# Designing a minibinder against a Cu(I)-responsive transcriptional regulator

The target is a Cu(I)-responsive transcriptional regulator from Pseudomonadota.

Target sequence: MNIGEAARASGVSAKMIRYYEQVGLIPAPLRLASGYRAYSEKDVHRLRFVRRARDLGFAVDEIQTLLDLWNDRSRHSADVKRIARGHIEDLQQRIASLQQMVDTLQTLMDCCAGDERPDCPILVGLERGADCSG

Starting binder sequence: SRLEKELKILEKAFKEFYDEIDELLKKLFKEAEIKDPKEVNEKIDLTVDLEMEAYEVLDKAHNKLKNGKISLKEALAIVKIYKEKLDEIKAL

Here is the predicted structure of the unmutated complex.
């Protein structure tokens, strides 16, 4: 199938298919006698795997490691589990950090809702921390 | 045969065109990693779009030559149009 058909079948844009080829996440596809790239069902399967891993927030080098484990056909669940655990811990830390940012902004907004406007409470909080008195 | 010889000539012209697309995309992806300007990403999009359009048009030209519906000269003129479009992208 051509790159447009592969893009529709995999849910990966043609631009990203070419990028993944460049960085080595997918092998270069066959070139037919007419010179165009021909993608196989195996190529589409690999592209779907990459797309799903990207949707979970895995970095390109992590995805390469996961692809190597998947292609080896000898599933070593301990290695996959370790990679996934590390990624979950990273995502949990990012969630906690984002929640802290939300709480800080919410405090600044709630604390100063009834005040007069000599200073910007949000700007003062950014300067000194989440403290309505300054 | 003459048809086989003409098909090989056309296929060589196609390969040269697609190799030029590959080299441009390779360069542009590297530039996007270093600079990340909007203009570089637009050139990438234009080049991918040209590749997709060319695939449909050039495949039809190949089949028409194979079936005796056009001459080699006419098929090569179509390839030349796509090479010119690629040169325009390079010049941006």
């Amino acid at each position: 199938m051509n790159i447009g058909e592969a893009a529709r079948a995999s849910g990966v844009s043609a631009k990203m298919i070419r990028y993944y080829e460049q960085v080595g996440l997918i092998p270069a596809p066959l070139r037919l006698a007419s010179g165009y790239r021909a993608y196989s069902e195996k190529d589409v399967h690999r592209l779907r795997f990459v797309r799903r891993a990207r949707d979970l927030g895995f970095a390109v080098d992590e995805i390469q490691t996961l692809l190597d484990l998947w292609n080896d056909r000898s599933r070593h669940s301990a290695d996959v589990k370790r990679i996934a655990r590390g990624h979950i811990e990273d995502l949990q830390q990012r969630i906690a950090s984002l929640q802290q940012m939300v709480d800080t902004l919410q405090t600044l907004m709630d604390c100063c809702a009834g005040d007069e406007r000599p200073d910007c409470p949000i700007l003062v909080g950014l300067e000194r921390g989440a403290d309505c008195s300054g | 045969s003459r048809l086989e010889k003409e098909l090989k000539i056309l296929e060589k012209a196609f390969k040269e065109f697609y190799d030029e697309i590959d080299e441009l995309l390779k360069k542009l992806f590297k530039e996007a990693e270093i600079k990340d300007p909007k203009e570089v990403n637009e050139k990438i999009d234009l080049t991918v779009d040209l590749e997709m359009e060319a695939y449909e048009v050039l495949d039809k030209a190949h089949n028409k030559l194979k079936n005796g519906k056009i001459s080699l000269k006419e098929a090569l003129a179509i390839v030349k149009i796509y090479k010119e479009k690629l040169d325009e992208i390079k010049a941006l």

All structures and binding effects described here are computed predictions, and none has been measured.

## Contacts around the target's N2, S34 and Y36

The first variant makes the replacement Y55→D in the binder's second helix, and its predicted affinity is far higher. The aspartate lies against the target's N2 and Y36, just as the tyrosine does, while binder M52 gains a contact with target A14. Since the partners of position 55 stay the same, a plausible inference is that a short, acidic side chain fits beside them better than a bulky ring. This variant becomes the best design so far.

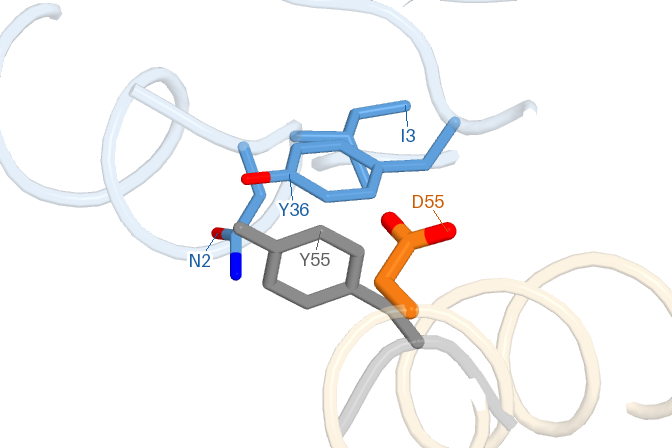
Y55→D beside target N2, I3 and Y36, with the old side chain in gray, the new one in orange and target residues in blue. Only one of the repeated predictions is pictured each time, with dashes for its possible hydrogen bonds; the text follows the consensus of the predictions, so the two can differ.

F14→N, in the first helix, gives a better predicted binder. Phenylalanine only rests against target S34, whereas the asparagine amide forms a hydrogen bond to that residue's backbone. Binder D59 and H62 also come into contact with target S34 and A33, respectively. Loops often leave backbone groups exposed, which may explain why a polar partner suits this one. N14 is carried forward with D55.

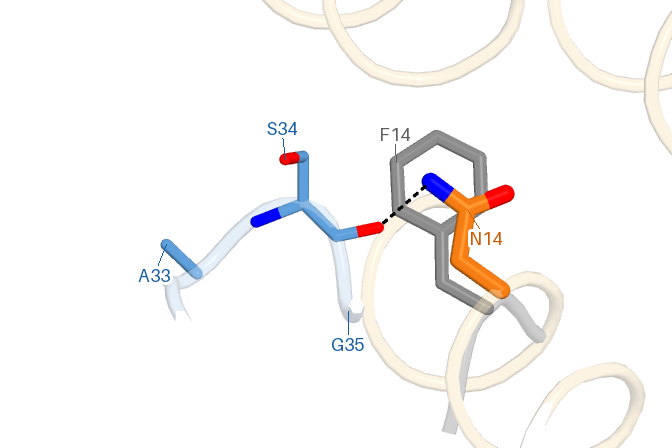
F14→N with target A33, S34 and G35.

## The face toward the target's arginines

With I21→R + L58→M, predicted affinity is much lower. In the first helix, I21 only grazes target R18, but an arginine there brings positive charge close to target R18, R31 and R37. Position 58, in the second helix, skims target S34 with either side chain. The binder also loses the salt bridge from E51 to target R37 and the contact from D55 to target N2. Repulsion is the likely cause, although the two replacements are not tested separately. Neither is kept.

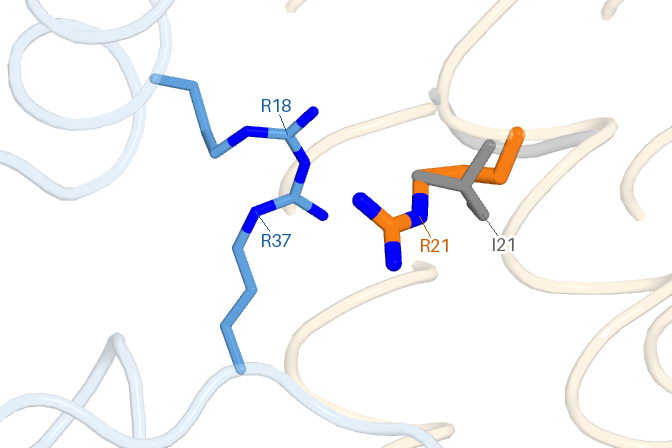
I21→R with target R18 and R37.

Y18→L + D22→Q, both in the first helix, makes a poorer predicted binder. Tyrosine lies against target G35 and Y36, while leucine reaches only G35. Binder D22 forms salt bridges with target R18, R31 and R37, but neutral glutamine merely brushes R18 and R37. Other contacts rearrange, with gains along the second helix and losses that include the salt bridge from binder D19 to target R31. Both lost charge and lost packing could contribute, and the pair is dropped.

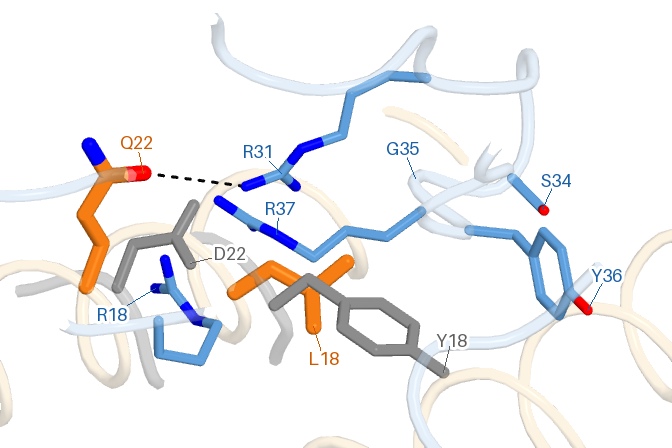
Y18→L + D22→Q with target R18, R31, G35, Y36 and R37.

Y18→F on its own also lowers predicted affinity. The ring stays against target G35 but loses Y36. The salt bridges from binder D19 to target R31 and from binder E51 to target R37 disappear, despite new contacts with target N2, I3 and R18. Only a hydroxyl has been removed, so the whole tyrosine appears to matter in seating the binder on this loop. Y18 stays.

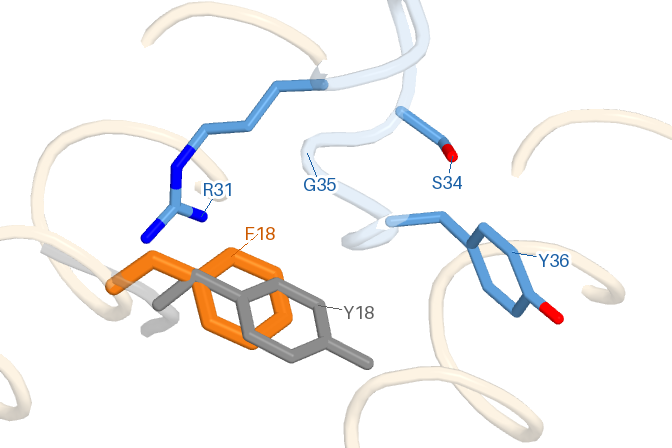
Y18→F with target R31, S34, G35 and Y36.

The variant E51→A is a far poorer predicted binder. From the second helix, glutamate forms salt bridges with target R18 and R37, and alanine has neither the reach nor the charge to do so. The variant has no reliably modelled binding position, so its contacts cannot be read. The result suggests that E51 is an anchor, and it is retained.

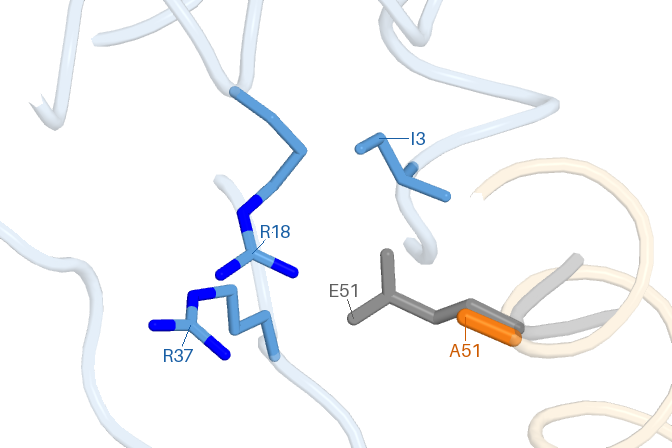
E51→A, laid onto the earlier design's pose, with target I3, R18 and R37.

Predicted affinity falls sharply with L25→D in the first helix. Leucine packs against target R18, and aspartate makes a salt bridge with it instead. Binder Y18 gains a contact with target R31, but the D19 salt bridge to that arginine is lost, as are the binder's hydrogen bond from K26 to target Q22 and its contact from M52 to target A14. Arginine has a hydrocarbon stem as well as a charged tip, and nonpolar packing here seems worth more than another charge pair. L25 is kept.

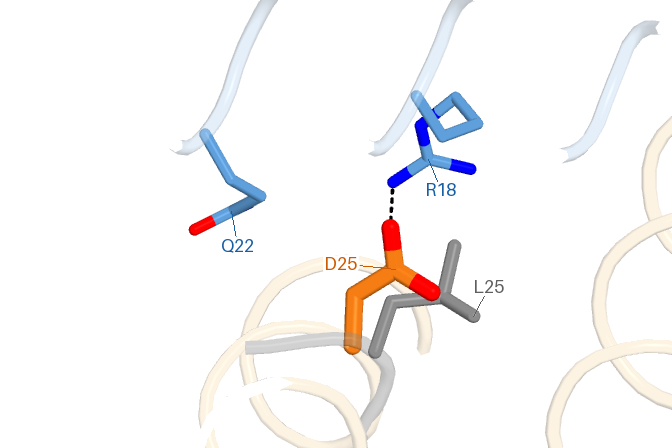
L25→D with target R18 and Q22.

## Around the target's Q22 and R31, and the ends of the binder's helices

K26→R leaves predicted affinity about the same. Both long, basic side chains of this first-helix position lie against target Q22, and both versions make a hydrogen bond to it that involves the backbone. The chemistry and contacts are alike, and the best design so far keeps its lysine.

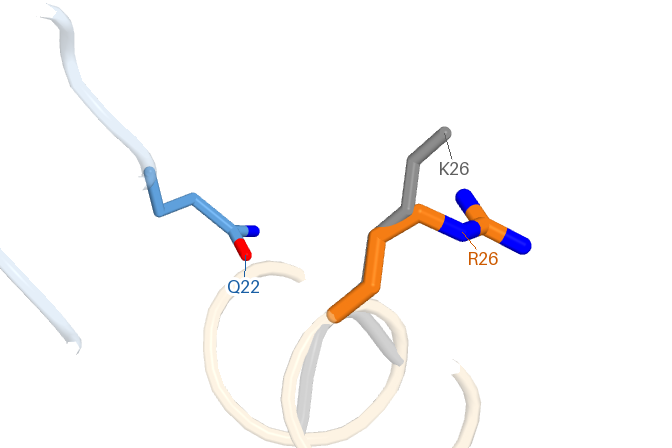
K26→R with target Q22.

K15→E + D45→S makes no appreciable difference to predicted affinity. In the first helix, the binder's K15 hardly reaches target R31, whereas E15 gains a backbone-mediated hydrogen bond to it. In the second, D45 has a salt bridge to the target's K15, which serine reduces to a glancing contact. The binder's K26 hydrogen bond to target Q22 and its H62 contact with target A33 also go. Gains and losses may cancel, or each may be small. The pair is not adopted.

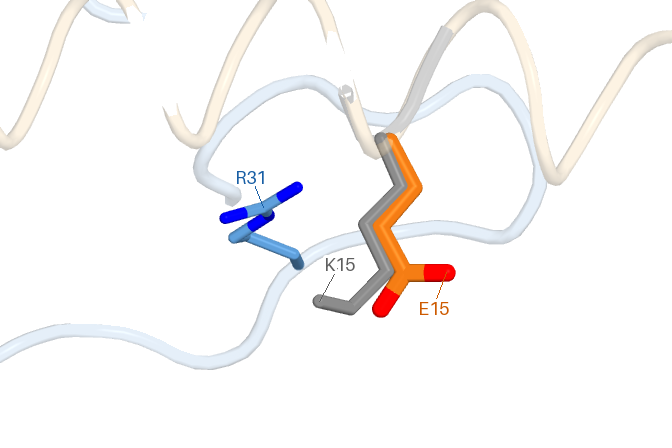
K15→E with target R31.

E39→P, early in the second helix, produces a much poorer predicted binder. The glutamate has no consistent contact with the target, yet with proline the complex can no longer be modelled with confidence. No lost side-chain contact explains this. Proline lacks a backbone NH and restricts backbone geometry, so it may disturb the helix or the turn leading into it. E39 remains.

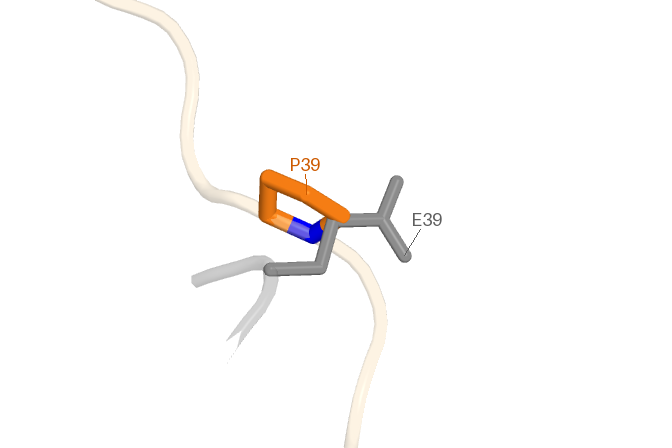
E39→P, laid onto the earlier design's pose, with no target residue close enough to be drawn.

Predicted affinity is lower for F29→L, toward the end of the first helix. Both side chains touch target R18, Y19 and Q22, but the variant loses the salt bridge from binder E51 to target R37. The broad aromatic ring probably covers this patch more fully and may help hold the binder in position. The phenylalanine is retained.

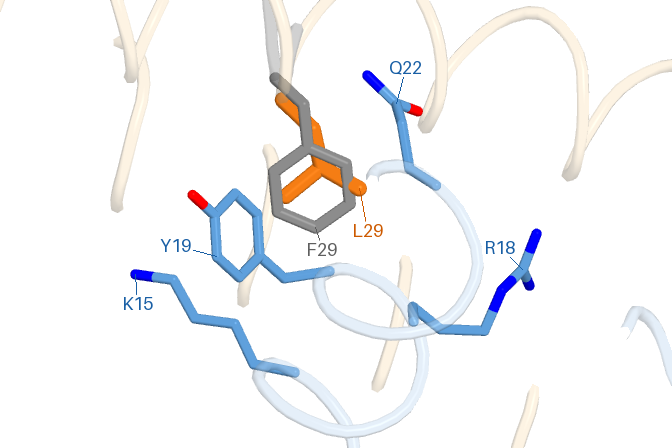
F29→L with target K15, R18, Y19 and Q22.

## The target's N2 and the loop from R31 to Y36

D55→G is a poorer predicted binder than the best design so far. Without a side chain, position 55 loses target N2 and keeps only a faint contact with Y36. Binder M52 picks up target I3, while binder D19 loses its salt bridge to target R31. Aspartate therefore seems to offer more than the absence of bulk, though glycine may also loosen the helix. D55 stays.

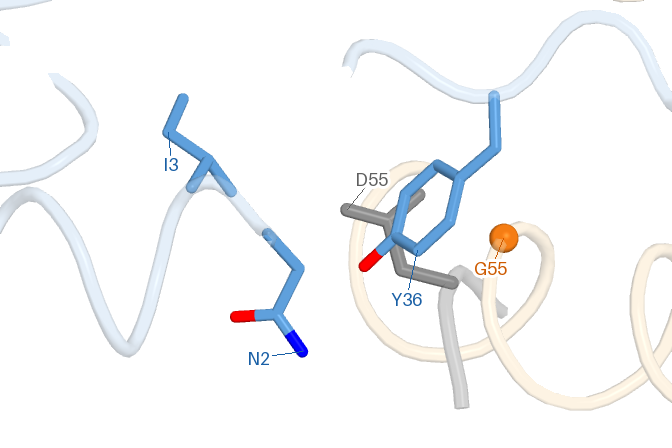
D55→G with target N2, I3 and Y36.

With K15→S + I34→K, predicted affinity is higher. Where the binder's lysine only skims target R31, S15 makes hydrogen bonds to it, including through the backbone, and a positive charge beside the arginine is removed. Position 34, at the end of the first helix, has no lasting target contact before or after. Binder H62 loses its contact with target A33. The contacts point toward the serine, but no variant separates the two replacements. Both are carried into the new best design so far.

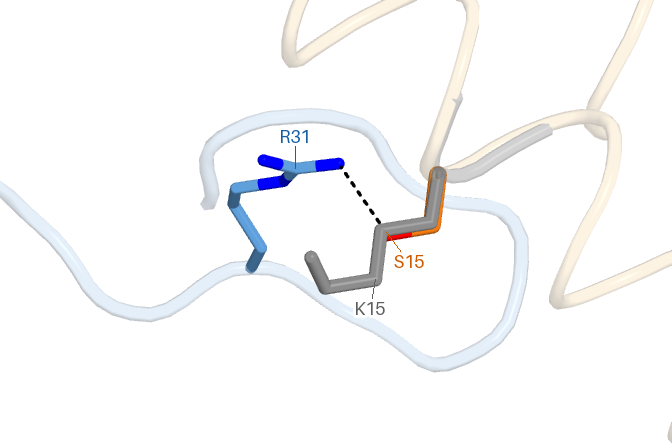
K15→S with target R31.

D55→E lowers predicted affinity. Glutamate keeps the negative charge and the contact with target Y36, but no longer touches target N2. Charge alone is apparently insufficient, and the extra methylene may put the carboxylate in a less suitable place. The aspartate is kept.

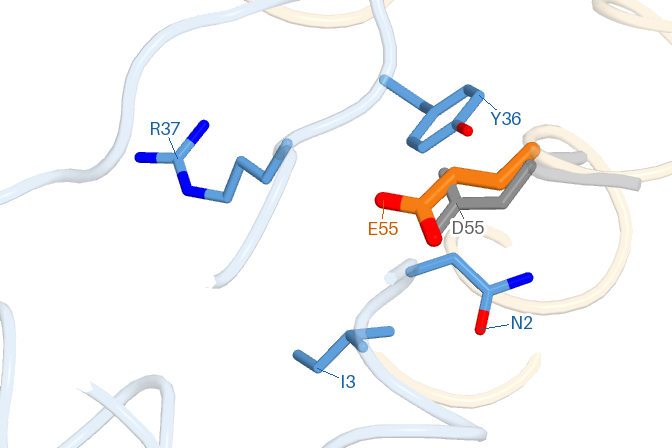
D55→E with target N2, I3, Y36 and R37.

D55→F gives a far poorer predicted binder and is set aside. The ring touches target N2 and Y36, as aspartate does, while binder D59 loses its packing against target S34. Together with the starting tyrosine, this suggests that the site accommodates aromatic bulk badly. Touching the same residues does not guarantee an equally good fit.

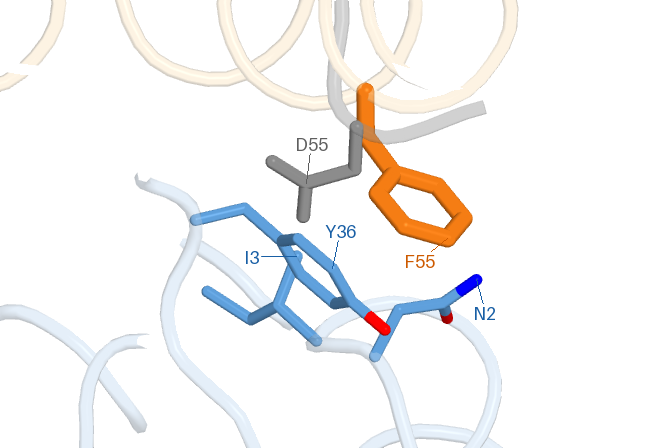
D55→F with target N2, I3 and Y36.

## Beside the target's helices and in the binder's loop

Predicted affinity is essentially unchanged by K26→A. Alanine gives up the hydrogen bond and nearly all the packing that lysine has with target Q22. Since lysine, arginine and alanine fare alike, this contact seems to contribute little. The replacement is not carried forward.

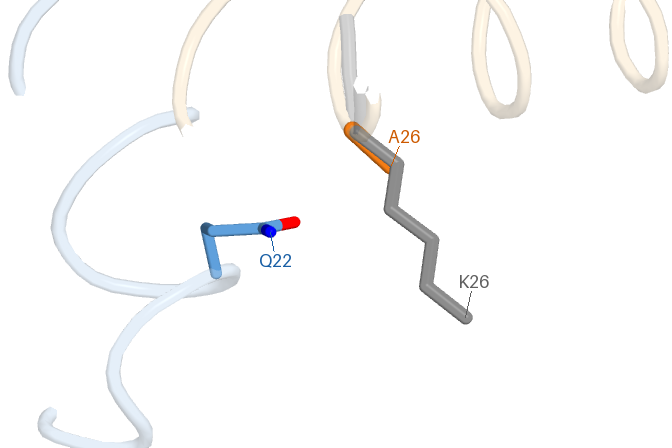
K26→A with target Q22.

The variant M52→L is neither a better nor a poorer predicted binder. Methionine in the second helix rests on target A14, and leucine touches both A14 and I3. Either hydrophobic side chain appears adequate for this nonpolar patch, and the added contact brings no evident benefit. M52 stays.

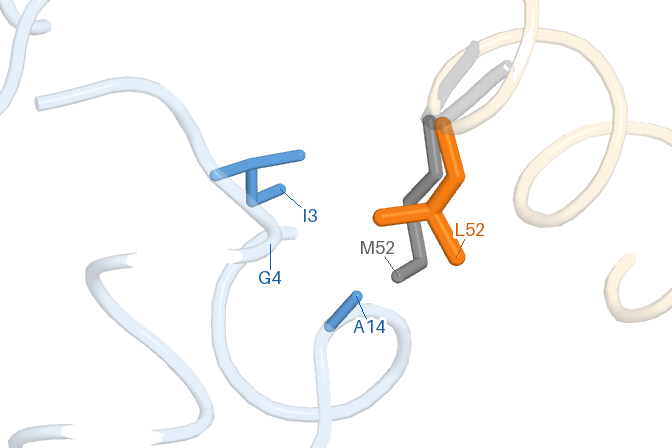
M52→L with target I3, G4 and A14.

D36→G, in the loop between the binder's helices, has about the same predicted affinity. Neither residue makes a persistent target contact, and loops often tolerate glycine. The aspartate is left in place.

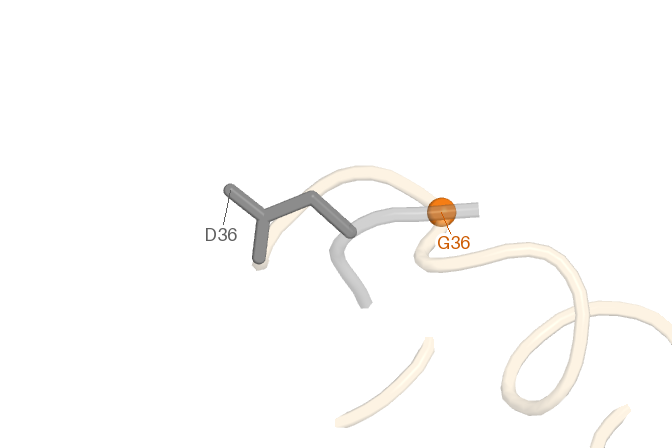
D36→G, with no target residue close enough to be drawn.

## The complete interface

The best design overall carries Y55→D + F14→N + K15→S + I34→K. It is a far better predicted binder than the starting design, and its interface is modelled with confidence.

Final binder sequence: SRLEKELKILEKANSEFYDEIDELLKKLFKEAEKKDPKEVNEKIDLTVDLEMEADEVLDKAHNKLKNGKISLKEALAIVKIYKEKLDEIKAL

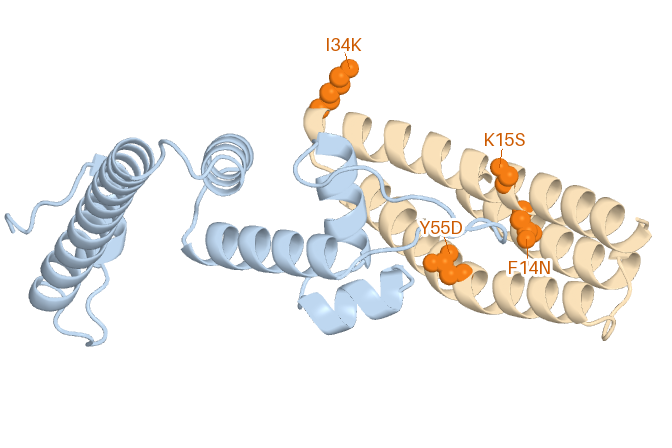
The final complex, with the target in pale blue, the binder in pale orange and the side chains that differ from the start as orange spheres.

The predictions favor acidic side chains facing the target's R18, R31 and R37, supplied by binder D19, D22 and E51. The evidence is most direct for E51, since D22 changes only as part of a pair and D19 is never replaced. Next to these charges they favor packing: leucine at binder position 25 against target R18, and phenylalanine at 29 across target R18, Y19 and Q22.

Along the target's loop, the preferred binder residues are asparagine at 14 for the S34 backbone, tyrosine at 18 for G35 and Y36, and the short aspartate at 55 for Y36 and nearby N2. Serine at 15, facing target R31, is favored in combination with lysine at 34. Binder positions 26, 36 and 52 tolerate the replacements tried.

In the binder, the predictions argue against an aromatic ring, glycine or glutamate at 55, aspartate at 25, alanine at 51, proline at 39 and, probably, positive charge at 21 beside the target's arginines.